The target is a MarR family transcriptional regulator from Methylobacterium.

Target sequence: MAAGPPEDLRRELISQLMETARLLRYYVDRRARDRGMTRAEWLILLRLSEREGLSQVELADLLELRPISLVPLLDRLVRRDWVERRRGIADRRSNHLYLTEAGRAAVAGLDGLREDIARHVVGEPAPHDVRTALSLLRQMKERIKADEPDAALSALMAPDVPVPTEAG

Starting minibinder: MSDEEKERMLEELQEELFRLYYILDNGDLGEFERHIVLDAILDVIDDMFNIIFDETDEDYEELVELMQRKYRERYGQ

All structures and rankings here are computed predictions, and none has been checked by experiment.

The first step is Glu16Asp, in the binder's first helix, where the glutamate forms a salt bridge with the target's Arg66. The variant ranks far lower, and the starting design remains the reference. No reliable binding mode emerges. Aspartate keeps the charge but is one carbon shorter, so reach probably matters here.

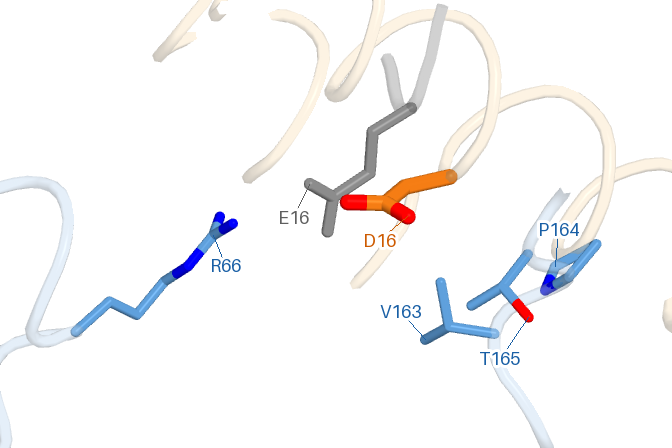
Glu16Asp near the target's Arg66, overlaid on the earlier pose, with the old side chain gray, the new one orange and target residues blue. Dashes in these pictures mark polar contacts in a single prediction; the discussion ignores those that don't recur across predictions.

Glu33Val, in the second helix, replaces a residue with no consistent target contact. The ranking is essentially unchanged, and the edit is dropped. Valine finds no steady partner either, as suits a position outside the interface.

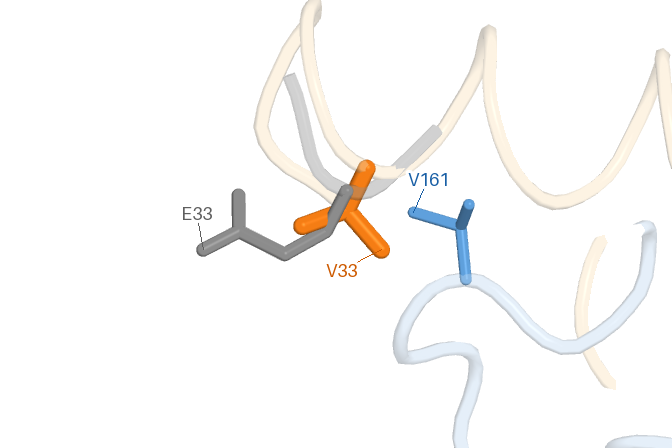
Glu33Val with the target's Val161.

Next come Asn50Val and Tyr60Lys. Asn50, in the second helix, hydrogen-bonds to the target's Thr38, lies against Leu73 and makes a backbone hydrogen bond with Arg76. Tyr60, in the third, rests on the target's Tyr26, Asp29 and Arg33. The pair ranks lower, with no dependable pose. Either the lost amide or the lost ring could be responsible.

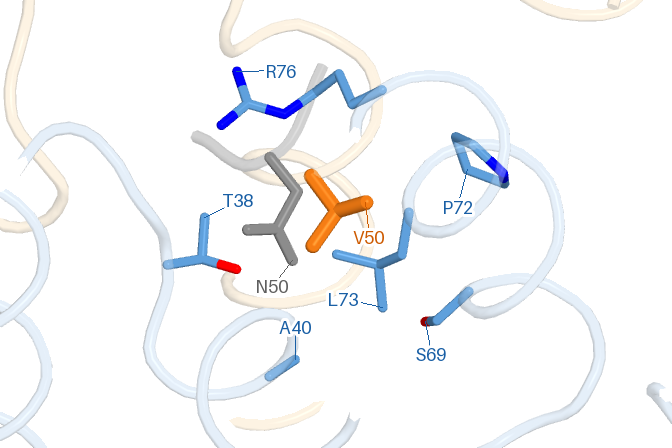
Asn50Val among the target's Thr38, Ser69, Leu73 and Arg76.

Leu42Ile and Asp46Glu sit a turn apart on the second helix. Leu42 packs against the target's Arg22 and Arg25, while Asp46 pairs with Arg25 and Arg39. The design ranks about level and is not kept. Glutamate retains both salt bridges and isoleucine adds the target's Tyr26, so the edits may be neutral or may cancel.

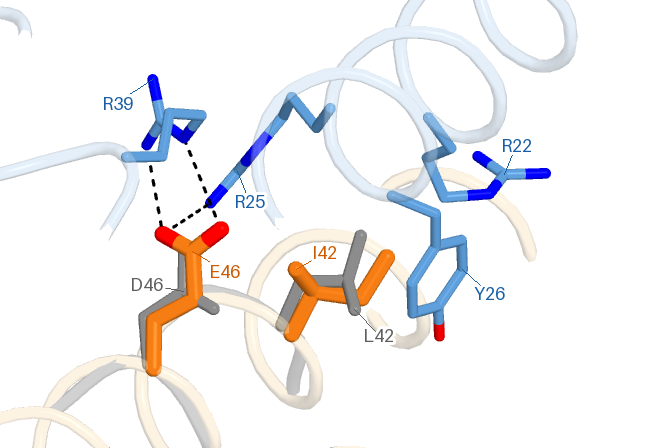
Leu42Ile and Asp46Glu with the target's Arg22, Arg25, Tyr26 and Arg39.

Asp46Glu is then tried alone, lengthening the acid that bridges the target's Arg25 and Arg39. It ranks higher and becomes the reference. The partners stay the same, so the extra carbon presumably lets the carboxylate meet them more comfortably. By implication, Ile42 offsets that gain in the previous step, perhaps because its branching suits a helix less well.

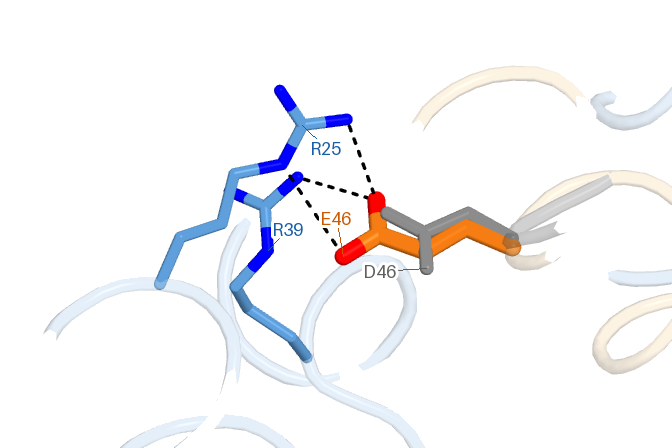
Asp46Glu with the target's Arg25 and Arg39.

Asn50Phe puts an aromatic ring in place of the amide lying among the target's Thr38, Leu73 and Arg76. This ranks far lower, and the complex cannot be placed with confidence. Taken with the valine variant, it suggests a site that prefers a small polar side chain.

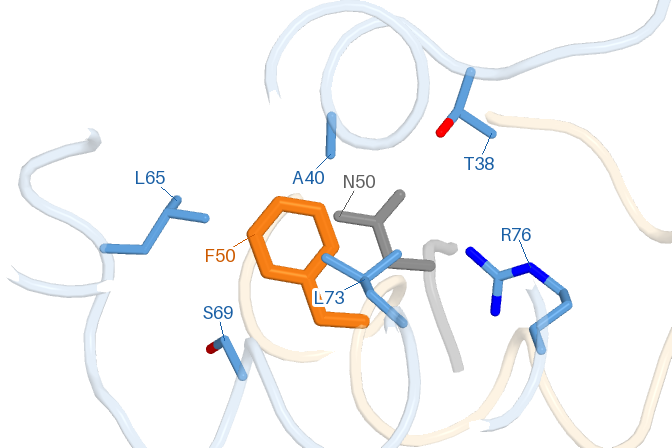
Asn50Phe among the target's Thr38, Leu65, Ser69, Leu73 and Arg76.

Asp39Asn neutralizes the second helix's salt bridge to the target's Arg22, while Glu46Asp shortens the acid serving Arg25 and Arg39 again. Together they rank lower. Asn39 only grazes the target, and Asp46 keeps its bridges but sits near the target's like-charged Asp29. The reversal probably accounts for some of the loss, leaving the cost of Asn39 uncertain.

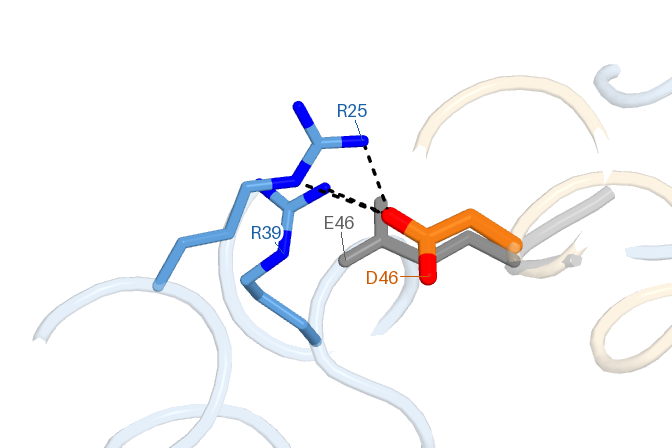
Glu46Asp with the target's Arg25 and Arg39.

Met9Arg and Phe32Met alter hydrophobic contacts: Met9, in the first helix, touches the target's Ile68, and Phe32, in the second, touches Met18. The result ranks far lower and has no trustworthy pose. Arginine may be unwelcome beside Ile68 on an already arginine-rich surface, or methionine may be a poor substitute for the ring.

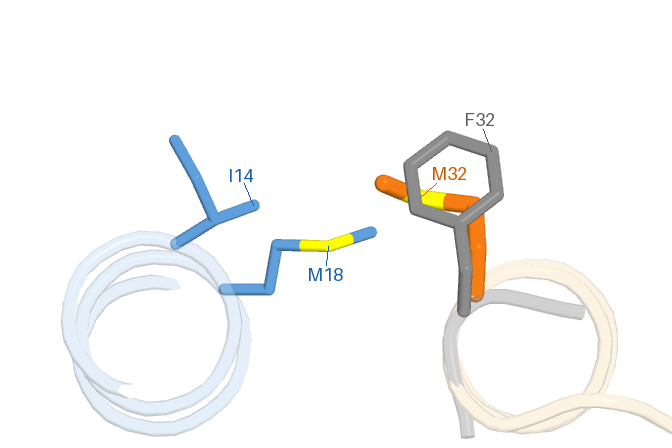
Phe32Met near the target's Ile14 and Met18, overlaid on the earlier pose.

Tyr60Asp swaps the ring now resting on the target's Tyr26 and Arg33 for a short acid. It ranks lower, again without a well-defined complex. Aspartate offers little packing surface and would bring negative charge toward the target's Asp29, both plausible penalties.

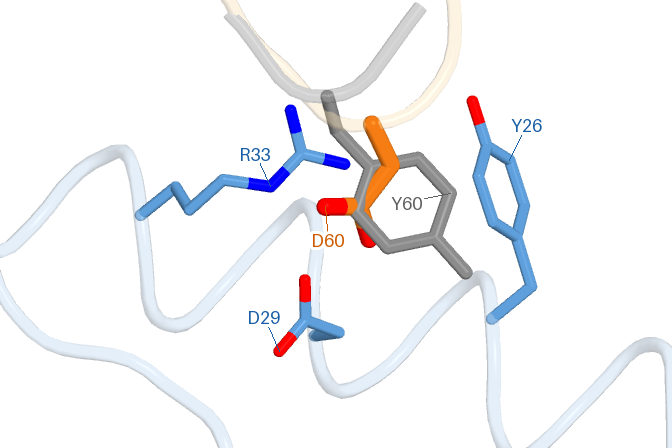
Tyr60Asp near the target's Tyr26, Asp29 and Arg33, overlaid on the earlier pose.

Glu31His and His35Tyr fall early in the second helix. Both original residues hydrogen-bond to the target's Ser15, and His35 also bonds to Arg22 and touches Met18 and Glu19. The combination ranks lower, and its placement is uncertain. Bulkier side chains may disturb this polar network, though neither edit is tested alone.

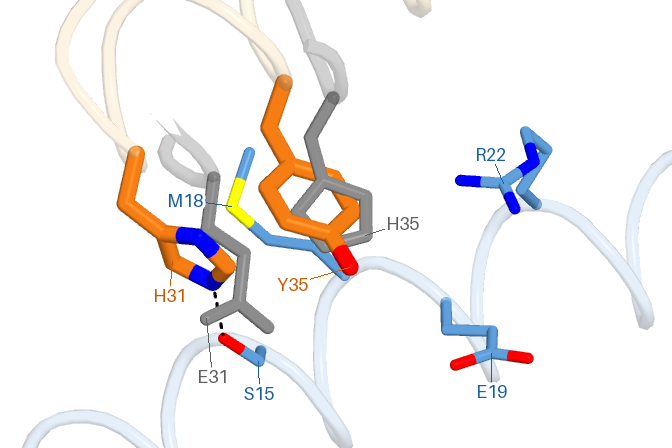
Glu31His and His35Tyr with the target's Ser15, Met18, Glu19 and Arg22.

His35Asn shrinks that partner of the target's Ser15 and Arg22, alongside Tyr60Asp at the contact with Tyr26 and Arg33. This step ranks lower. Asn35 holds Arg22 and Met18 but loses Ser15, while Asp60 gains a salt bridge to Arg33 and lies close to Asp29. Since Asp60 ranks lower by itself, it is the likelier cause.

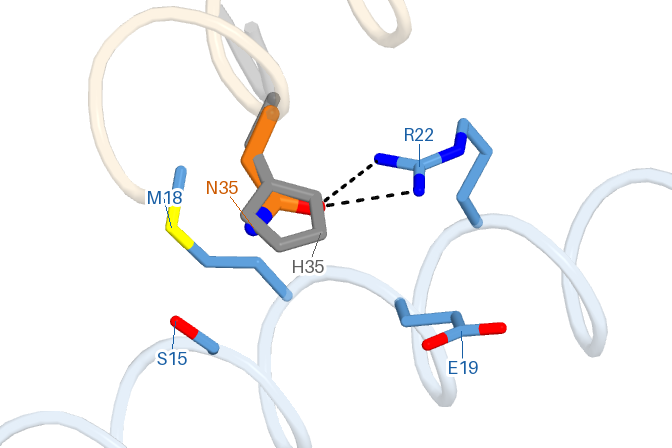
His35Asn with the target's Ser15, Met18, Glu19 and Arg22.

His35Asn, at the same Ser15 and Arg22 site, is next paired with Phe49Tyr, whose second-helix ring lies on the target's Arg33 and Thr38. The design ranks higher, and both edits enter the reference. Asn35 now hydrogen-bonds to both Ser15 and Arg22. Tyr49 preserves the packing, extends it to Asp29 and hydrogen-bonds to Arg33, which also gains backbone bonds with the binder's Thr56 and Asp57. The hydroxyl is an appealing explanation, but its share is not isolated.

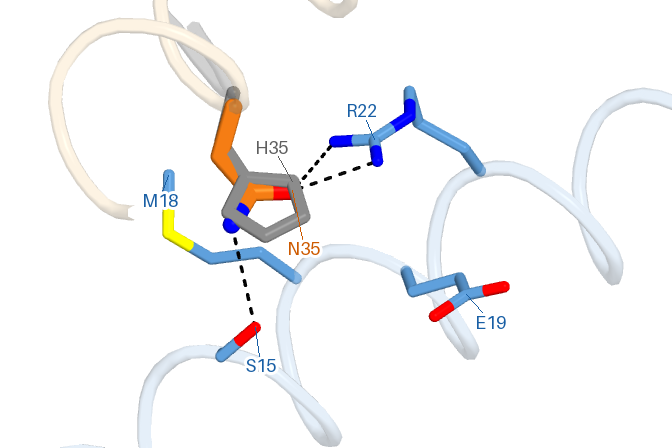
His35Asn beside the target's Ser15, Met18, Glu19 and Arg22.

Leu42Ala trims the side chain against the target's Arg22 and Arg25, and Asp54Trp replaces the acid late in the second helix that pairs with Arg76 and Arg79. The variant ranks lower. Alanine reaches only Arg22, and tryptophan lies against Arg76 and Arg80 without salt bridges. The added bulk apparently cannot repay the lost packing and charge pairing.

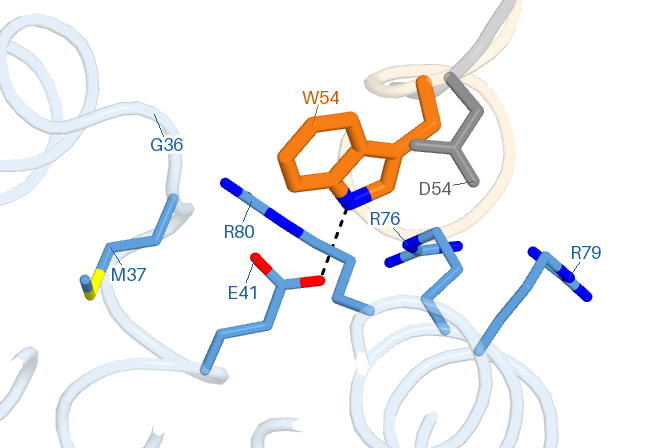
Asp54Trp with the target's Arg76, Arg79 and Arg80.

Ile36Trp and Glu61Trp follow. Ile36, in the second helix, just brushes the target's Met18, while Glu61, in the third, packs against and hydrogen-bonds to Tyr26. They rank lower. Trp36 remains marginal and Trp61 keeps only the packing, so the rings seem to add little while costing a hydrogen bond.

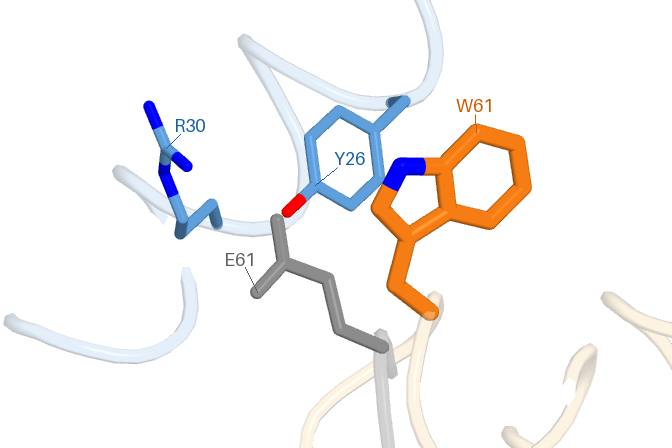
Glu61Trp with the target's Tyr26 and Arg30.

Asp59Thr changes a loop residue that skims the target's Arg33, and Tyr60Leu changes its neighbor, now against Tyr26 and Asp29. This design ranks higher and takes over as the reference. Leu60 keeps both contacts and adds a backbone hydrogen bond with Asp29, which also bonds to the binder's Tyr49. Thr59 stays peripheral. Position 60 evidently does not need a ring, and removing an acid near Asp29 may help too.

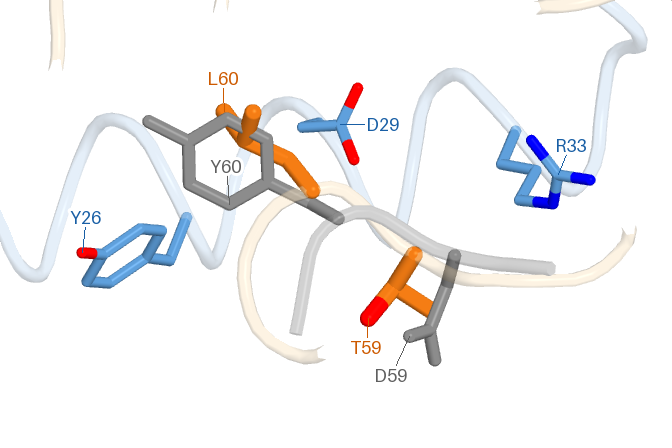
Asp59Thr and Tyr60Leu with the target's Tyr26, Asp29 and Arg33, the old binder overlaid on the new pose.

Phe53Ala removes a second-helix ring spread across the target's Arg33, Gly36, Met37, Thr38 and Arg76. It comes with Gln68Glu, at a third-helix position with no steady contact. The pair ranks higher and is carried forward. Ala53 makes only faint contact, Glu68 has no steady partner, and the binder's Asn50 loses its hydrogen bond to Thr38. The contacts do not explain the gain, though relief of crowding or added negative charge could contribute.

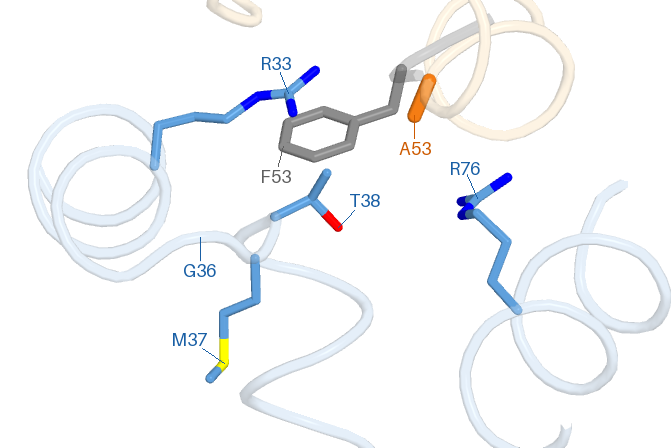
Phe53Ala with the target's Arg33, Gly36, Met37, Thr38 and Arg76.

Met9Ala shortens the residue on the target's Ile68, and Thr56Ile alters a loop residue with a backbone hydrogen bond to Arg33. The variant ranks higher, giving a new reference. Both contacts persist, so the reason is unclear, but a small side chain appears sufficient beside Ile68.

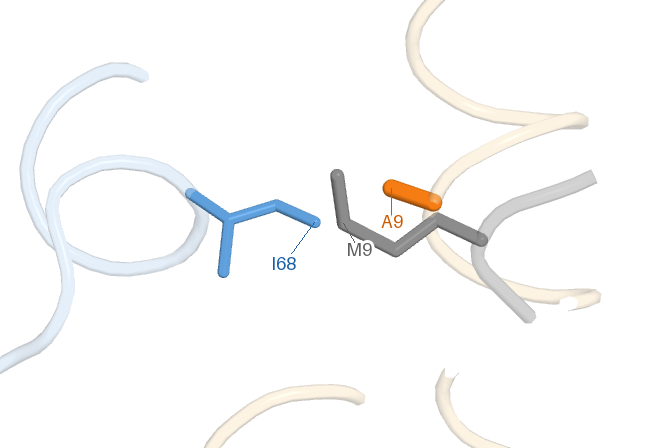
Met9Ala with the target's Ile68.

Leu60Phe restores a ring where leucine lies against the target's Arg25, Tyr26 and Asp29. The ranking barely moves, and leucine stays. Phenylalanine makes the same contacts, including the backbone bond, suggesting that either hydrophobic shape serves.

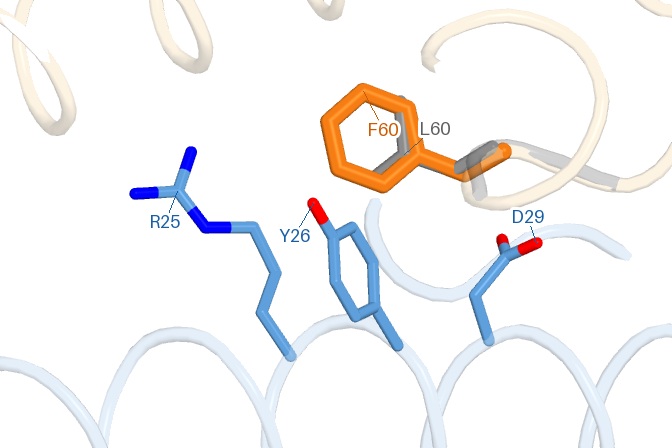
Leu60Phe with the target's Arg25, Tyr26 and Asp29.

The best design is therefore the reference reached with Met9Ala and Thr56Ile, which also carries His35Asn, Asp46Glu, Phe49Tyr, Phe53Ala, Asp59Thr, Tyr60Leu and Gln68Glu. It ranks far higher than the start, with a confidently predicted interface.

Final sequence: MSDEEKERALEELQEELFRLYYILDNGDLGEFERNIVLDAILDVIEDMYNIIADEIDETLEELVELMERKYRERYGQ

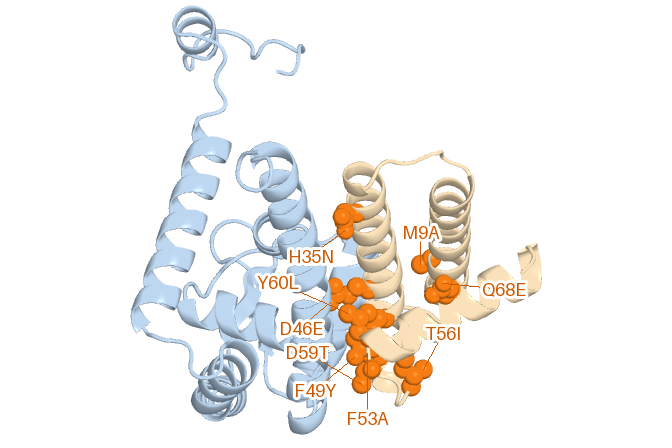
The final complex, with the target pale blue, the binder pale orange and side chains that differ from the start as orange spheres.

The predictions favor a binder whose second helix lays acids along the target's arginines: Asp39 to Arg22, Asp43 to Arg25, Glu46 to Arg25 and Arg39, Asp47 to Arg66, and Asp54 to Arg76 and Arg79. Glu16 joins from the first helix, also at Arg66. Length matters, with glutamate preferred over aspartate at both 16 and 46.

Around these charges, the favored binder has small polar side chains at 35, facing the target's Met18 and Arg22, and at 50, facing Ser69 and Leu73. Packing comes from Phe32 on the target's Ile14 and Met18, Leu42 on Arg22, Arg25 and Tyr26, and leucine or phenylalanine at 60 on Tyr26 and Asp29. The binder's Tyr49 hydrogen-bonds to Asp29 and Arg33, and alanine suffices at 9 and 53, although these preferences rest on paired edits.

The predictions argue against shortening Glu16, making position 50 hydrophobic, putting charge at 60, or trading polar contacts for large rings.